Side-chain swaps in a minibinder against an InsH transposase domain protein

The starting design was a 71-residue minibinder with two helices, modelled against a transposase InsH N-terminal domain-containing protein from Bacillota.

Starting design: MNLEEMTLKEVLQEYKTLSFERAYQIMEYQEIVFDSSSREERREARREIRELRREMREVYAYLLERIEREQ

Target: MLQRYQEDRRHIETTVKIDDLVPEDHLVRKLEKAIDFSFIYDMVKDLYSPDHGRPSLDPVVLFKMYLIRYIFGIRSMRETVEQIRTNVAYRWFLGLSLHDPVPHHSTPSKNYTRRFAGTDVFQKIFSRILEEAFQHGLVDPSVVFVDSTHVKASANKRKFTTEMAEVEAKAYQDELEKEIERDRIAHGKSPLPPENDKKKTRNQSQ

This is the structural model for those sequences.
């Protein structure tokens, strides 16, 4: 039986839950399960105290918008908002109903960046989000830094993931050996050579 | 920063910190590349993105060399 295209179906009204429209294996569901976003409220509460009684964009929604842009490779916040407006999975992730307005594309950079200016709080929050996503295999930290004109390297992405796993295992093994050596010295006394991180803040400000 | 004085774990943590920190910076320059009306601003933002990406590739290359030396 041949079926024909049916344009009139665009005008049928129906009742649905957004939760029913997002596949169980969709990446936004994996991100929601993998990352506890509630830590954001503790990290920003001193920055929001002067705004007592004023409505503002929920900081979790703000950081989730940046995460959508990063994860899905969207090139601007303007395009990110356009995609959120018509994407039920993105609305689901942000906690927006089909009737809720999507935040304006200037809201994330104008208001929130100015509020964080002169601090490293935004960077610390976003880095922690990406670190948790990375530990669950949901992001590749090299993807943003690769020039797209060189991007036919999907075999190299699997190699990169394997190399990072080896680095992590080696670093863990080195720390375990260091703890064993420290325990042995505690019976015999010689201090370990100190290791000092160079101060990252000198290289990061501005 | 003196990477040779750091343990492998410290270098790995520095790489992760830099990569995620730079993700925000690159996204801010990308806003300029796609939305600024000034050709000069767009050109400068593209240059800044290239420099940030180059920095990250250098740290990653060092990390891999470090692992190979310590095997």
């Amino acid at each position: 039986m041949l079926q024909r295209y049916q344009e009139d179906r665009r005008h049928i009204e129906t009742t649905v839950k957004i939760d029913d429209l997002v596949p169980e294996d969709h990446l936004v569901r994996k991100l929601e399960k993998a990352i506890d976003f509630s830590f954001i409220y503790d990290m920003v509460k001193d920055l929001y105290s002067p705004d007592h009684g004023r409505p503002s964009l929920d900081p979790v929604v703000l950081f989730k918008m940046y995460l959508i842009r990063y994860i899905f490779g969207i090139r601007s916040m303007r395009e990110t908002v356009e995609q959120i407006r018509t994407n039920v999975a993105y609305r689901w992730f942000l906690g927006l109903s089909l009737h809720d307005p999507v935040p304006h594309h200037s809201t994330p950079s104008k208001n929130y960046t100015r509020r964080f200016a002169g601090t490293d709080v935004f960077q610390k929050i976003f880095s922690r989000i990406l670190e948790e996503a990375f530990q669950h295999g949901l992001v590749d930290p090299s993807v943003v830094f690769v020039d797209s004109t060189h991007v036919k390297a999907s075999a190299n992405k699997r190699k990169f993931t394997t190399e990072m796993a080896e680095v992590e295992a080696k670093a863990y093994q080195d720390e375990l050996e260091k703890e064993i050596e420290r325990d042995r010295i505690a019976h015999g006394k010689s201090p370990l050579p100190p290791e000092n991180d160079k101060k990252k803040t000198r290289n990061q400000s501005q | 920063m003196n990477l040779e004085e750091m343990t492998l774990k410290e270098v790995l943590q520095e790489y992760k910190t830099l990569s995620f920190e730079r993700a925000y910076q690159i996204m801010e320059y990308q806003e300029i590349v796609f939305d600024s009306s000034s050709r000069e601003e767009r050109r400068e933002a593209r240059r800044e993105i290239r420099e940030l990406r180059r920095e990250m590739r250098e740290v990653y290359a060092y990390l891999l060399e470090r692992i190979e030396r310590e095997q």

Binding was never measured, and all structures and outcomes here are computed predictions.

Helix 1 made most of the contacts. Its middle, from Phe20 to Met27, lay against target Tyr66, Tyr70, Phe122, Phe126 and Leu130. On either side, binder Lys16 paired with target Glu131 and Glu168, and binder Glu31 with target Arg69. Helix 2 met target Phe145, Glu163 and Val167. Each round made one swap in the baseline, meaning the best design up to that point.

Round 1. Leu8Glu replaced a helix 1 leucine that rested on target Lys170. Relative to the baseline, predicted affinity was essentially unchanged, and the swap was not kept. The glutamate only grazed target Val167, and the binder shifted, bringing its Tyr15 and Ser19 against target Pro141. Those gains may have offset the lost packing.

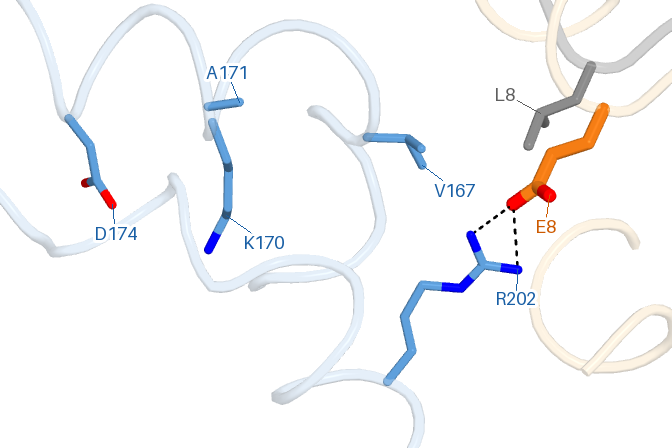
Leu8Glu, with the old side chain in gray, the new one in orange, and target residues including Val167 and Lys170 in blue. In every panel, a dashed line is a polar contact in that particular model; the text follows the consensus of the predictions, so the two can differ.

Round 2. Asn2Asp changed a loop residue that had no lasting contact with the target. Set against the baseline, the variant was indistinguishable in modelled binding, so Asn2 stayed. The aspartate found no partner either, and its charge was probably too remote to matter.

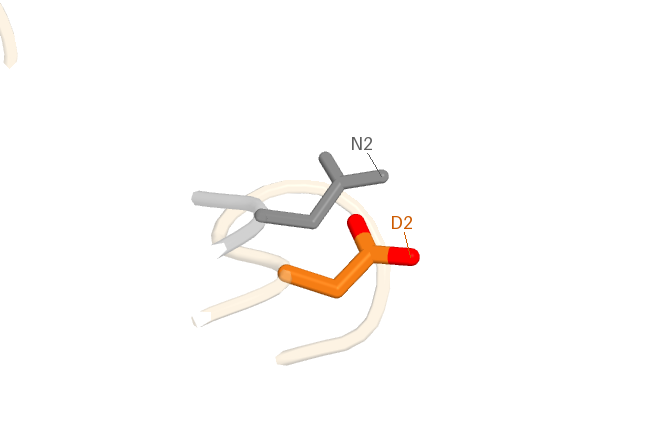
Asn2Asp, with the old binder overlaid on the new pose and no target residue near enough to draw.

Round 3. Met56Ile altered a helix 2 residue lying against target Phe145. This variant was predicted to be a far stronger binder and became the baseline. Isoleucine kept that contact, while binder Tyr15 and Ser19 gained target Pro141 and binder Phe20 reached target Phe134. A hydrophobic side chain less flexible than methionine may have helped seat both helices.

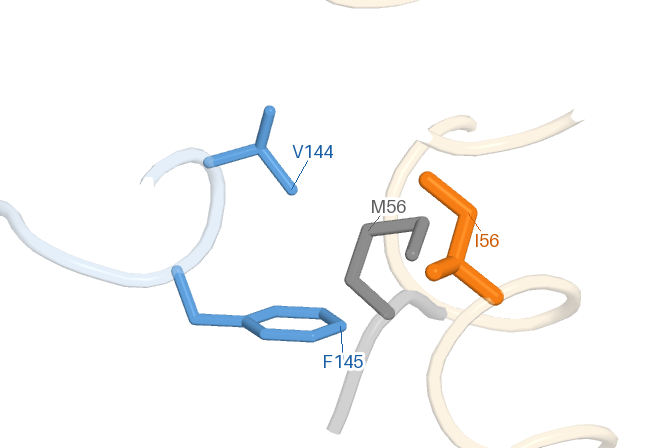
Met56Ile beside target Val144 and Phe145.

Round 4. Arg57Lys changed the next residue along helix 2, which also leaned on target Phe145. Computed affinity was neither raised nor lowered, and the arginine was retained. Lysine made the same contact, suggesting that either long side chain could supply the carbon surface facing the ring.

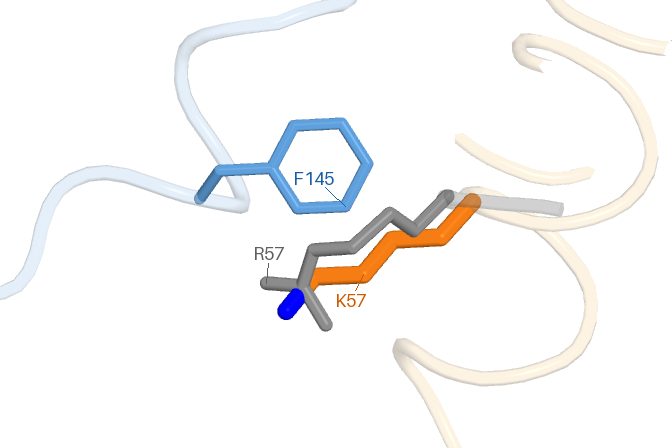
Arg57Lys beside target Phe145.

Round 5. Met27Ile replaced a helix 1 methionine nestled among target Tyr66, Arg69, Tyr70 and Phe126, with a backbone hydrogen bond to that arginine. Against the baseline, predicted binding was inferior, so methionine stayed. Isoleucine touched the same residues, but the hydrogen bond disappeared, as did a salt bridge from binder Glu28 to target Arg69. Branching close to the backbone probably fitted this pocket less well than a pliable chain.

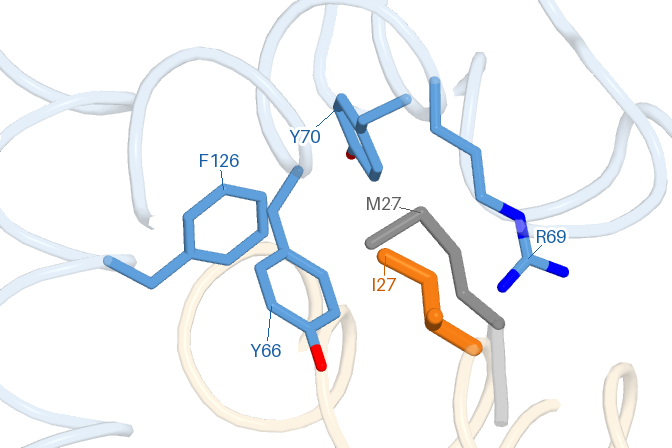
Met27Ile among target Tyr66, Arg69, Tyr70 and Phe126.

Round 6. Glu28Leu exchanged the helix 1 glutamate paired with target Arg69 for a hydrophobic residue. The variant was modelled as a far weaker binder and was dropped. Leucine lay against target Tyr112 instead, while binder Ile26 lost target Val144 and binder Ile56 lost target Phe145. The cost may have reflected this wider loosening as well as the removal of an acid near the arginine.

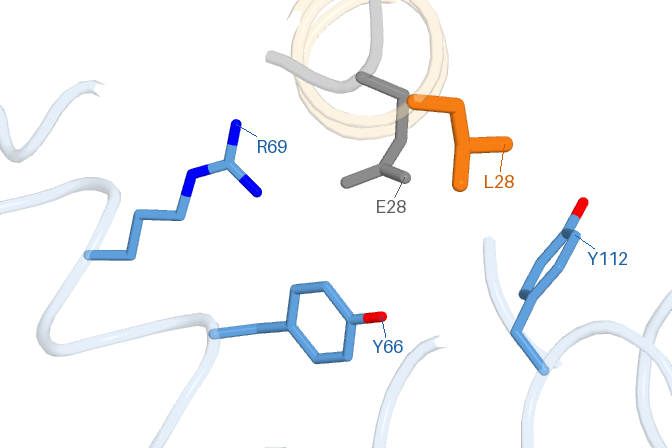
Glu28Leu with target Tyr66, Arg69 and Tyr112.

Round 7. Tyr24Arg replaced a helix 1 ring that sat against target Tyr66, Tyr112 and Phe122. Predicted affinity was sharply lowered, and the baseline stood. The variant could not be placed reliably, so its contacts were unknown. A positive charge was plausibly a poor substitute for a ring in this aromatic cluster.

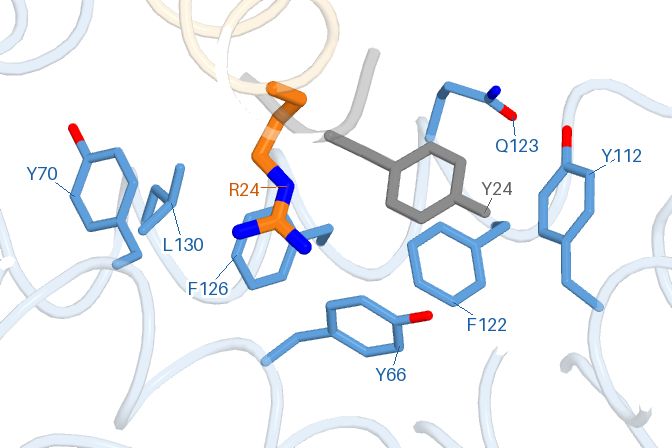
Tyr24Arg overlaid on the earlier design's pose, with target residues including Tyr66, Tyr112 and Phe122.

Round 8. Ala23Trp enlarged a helix 1 residue that touched target Tyr70 and Phe126. Set against the baseline, its computed binding was far inferior, and alanine was kept. No dependable binding arrangement emerged. The likeliest explanation was that a space suited to a methyl group could not hold an indole ring.

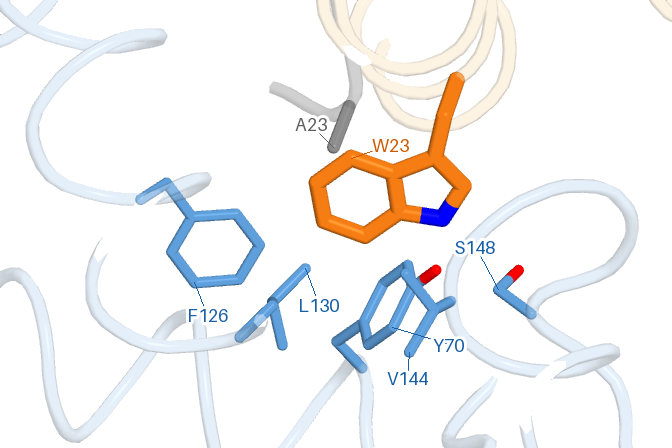
Ala23Trp with target Tyr70, Phe126, Leu130 and Val144.

Round 9. Glu31Asp shortened a helix 1 acid that paired with target Arg69, touched target Ser76 and hydrogen-bonded to the backbone of target Met77. The variant was a stronger binder in the prediction and became the baseline, carrying Met56Ile forward too. Aspartate kept both polar interactions, perhaps with less flexibility to give up on binding. Binder Glu21 gained a backbone hydrogen bond to target Ser127. Binder Glu28 lost its bridge to target Arg69, so that bridge alone seemed unlikely to explain round 6.

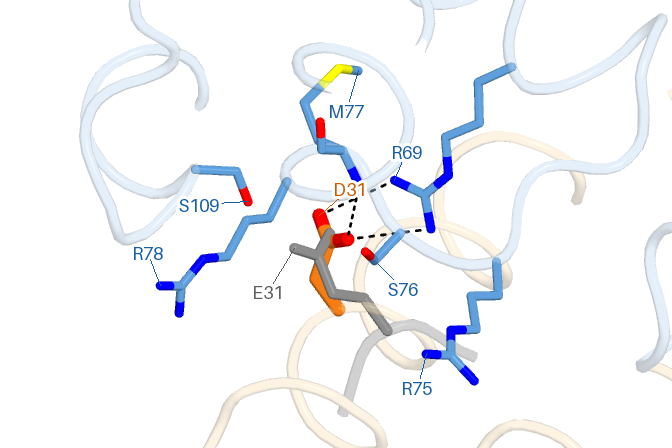
Glu31Asp with target Arg69, Ser76, Met77 and Arg78.

Round 10. Tyr15Asn replaced a helix 1 tyrosine resting on target Pro141. Expected affinity fell relative to the baseline, and the swap was set aside. Asparagine made no persistent target contact, although binder Tyr60 picked up target Phe160. Aromatic rings stack well on proline, and the small amide probably lacked the reach and surface to do the same.

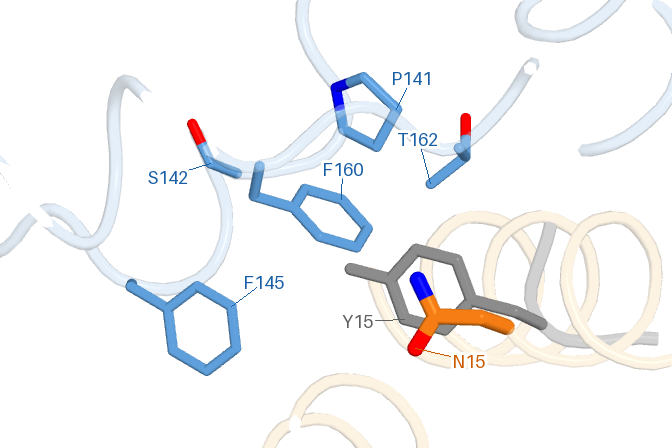
Tyr15Asn with target Pro141, Ser142, Phe145 and Phe160.

Round 11. Phe34Tyr added a hydroxyl to a ring late in helix 1 that lay along target Arg75 and Ser76. Predicted binding was indistinguishable from that of the baseline, which stayed in place. Tyrosine held the same contacts, though binder Glu21 lost its hydrogen bond to target Ser127. The shared ring appeared to do the work.

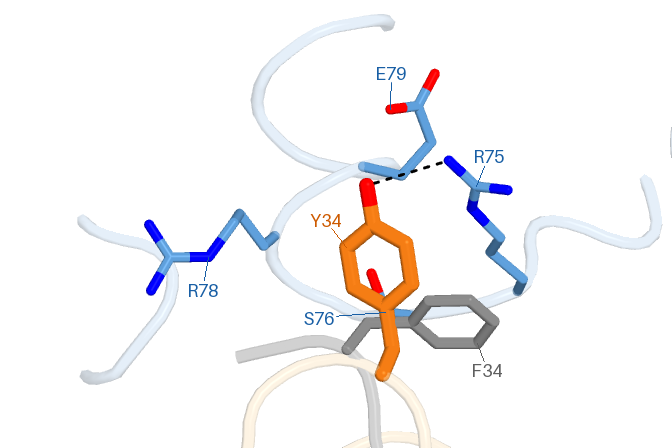
Phe34Tyr with target Arg75, Ser76, Arg78 and Glu79.

Round 12. Ile56Trp returned to the helix 2 position that faced target Phe145. The variant was computed to be an equally effective binder, so isoleucine remained. Tryptophan spread over target Pro141, Ser142, Phe145 and Val146, but binder Tyr15 lost its packing against that proline and binder Ser19 lost a hydrogen bond to its backbone. This second fairly rigid, hydrophobic side chain apparently traded existing contacts for new ones with no net gain.

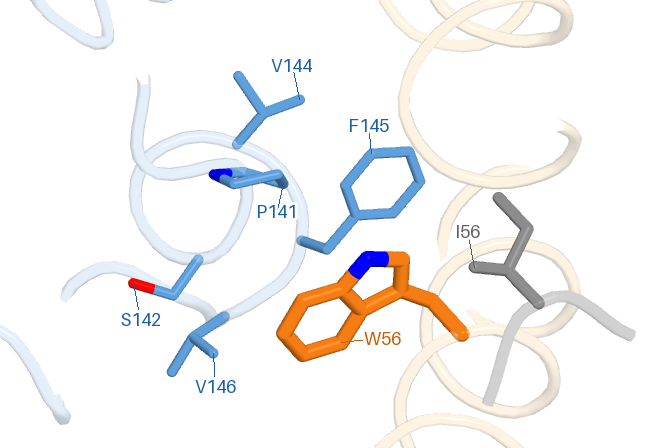
Ile56Trp with target Pro141, Ser142, Phe145 and Val146.

Round 13. Phe20His changed a helix 1 ring surrounded by target Ser127, Leu130, Glu131, Phe134, Val139 and Pro141. Modelled affinity dropped far below the baseline, and phenylalanine stayed. Histidine no longer reached target Phe134, Val139 or Pro141. Binder Ser19 also let go of the proline, and binder Lys16 switched from target Glu131 to Glu168. The smaller, more polar ring probably filled this largely hydrophobic pocket poorly.

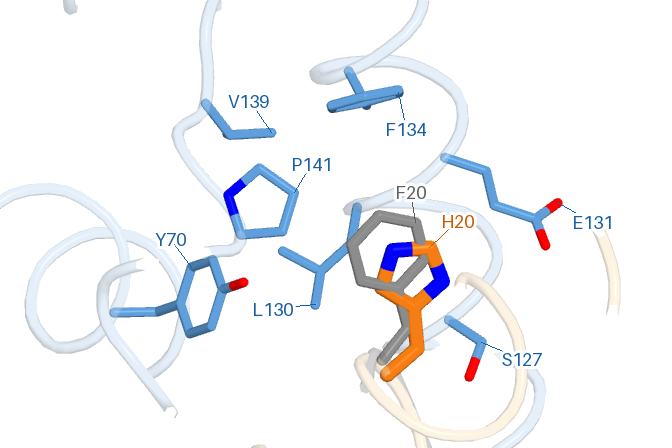
Phe20His among target Leu130, Glu131, Phe134, Val139 and Pro141.

Round 14. Phe20Asn put an amide in place of the same pocket-filling ring. Set against the baseline, its predicted binding was far inferior, and it was not kept. Asparagine touched only target Ser127 and Leu130, and binder Lys16 again left target Glu131. Both swaps at this position pointed to a need for nonpolar bulk.

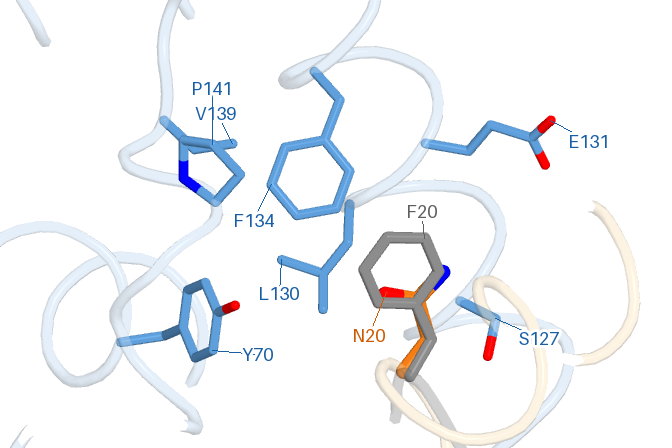
Phe20Asn among target Ser127, Leu130, Phe134, Val139 and Pro141.

Round 15. Ile26Met replaced a branched helix 1 residue seated on target Val144. The variant was predicted to be a weaker binder, and the baseline held. Methionine only brushed the valine, which binder Ile56 now also touched. Compact isoleucine probably placed its bulk against the valine better than the longer, more mobile chain did.

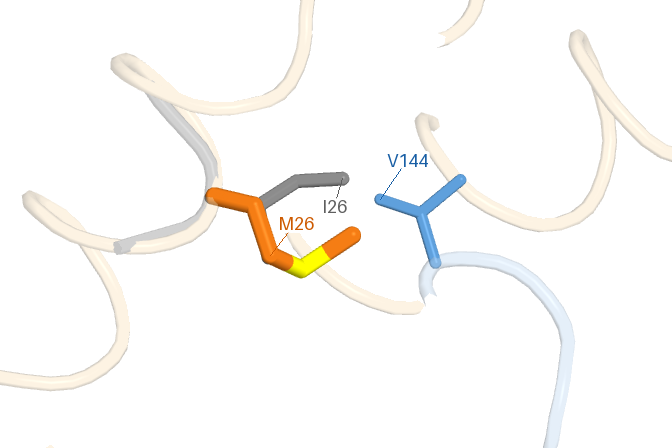
Ile26Met beside target Val144.

The best design overall was Met56Ile + Glu31Asp. It was predicted to bind far better than the start, and its interface was modelled with confidence.

Final design: MNLEEMTLKEVLQEYKTLSFERAYQIMEYQDIVFDSSSREERREARREIRELRREIREVYAYLLERIEREQ

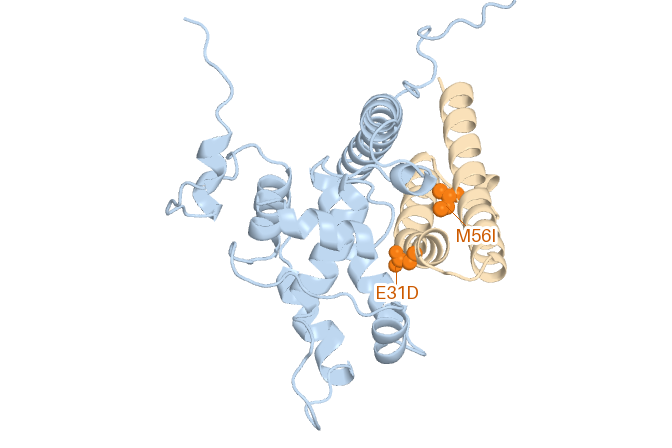
The final complex, with the target in pale blue, the binder in pale orange, and the changed side chains Ile56 and Asp31 as orange spheres.

The predictions favored a binder with a closely fitted hydrophobic face on helix 1. That meant a large nonpolar ring at position 20 between target Leu130, Phe134 and Val139, a small residue at 23 against target Tyr70 and Phe126, and an aromatic at 24 by target Tyr66 and Phe122. Shape mattered too, with branched isoleucine preferred at 26 and flexible methionine at 27. Target Pro141 was better served by a ring at binder position 15, and target Phe145 by a fairly rigid hydrophobic residue at 56, where isoleucine sufficed. Near target Arg69, the models preferred a short acid at binder position 31 and glutamate over leucine at 28.

Binder positions 2, 8, 34 and 57 tolerated the swaps tried, without predicted gain. The changes most disfavored were smaller polar residues at 20, bulk at 23, arginine at 24 and a hydrophobic replacement for the acid at 28.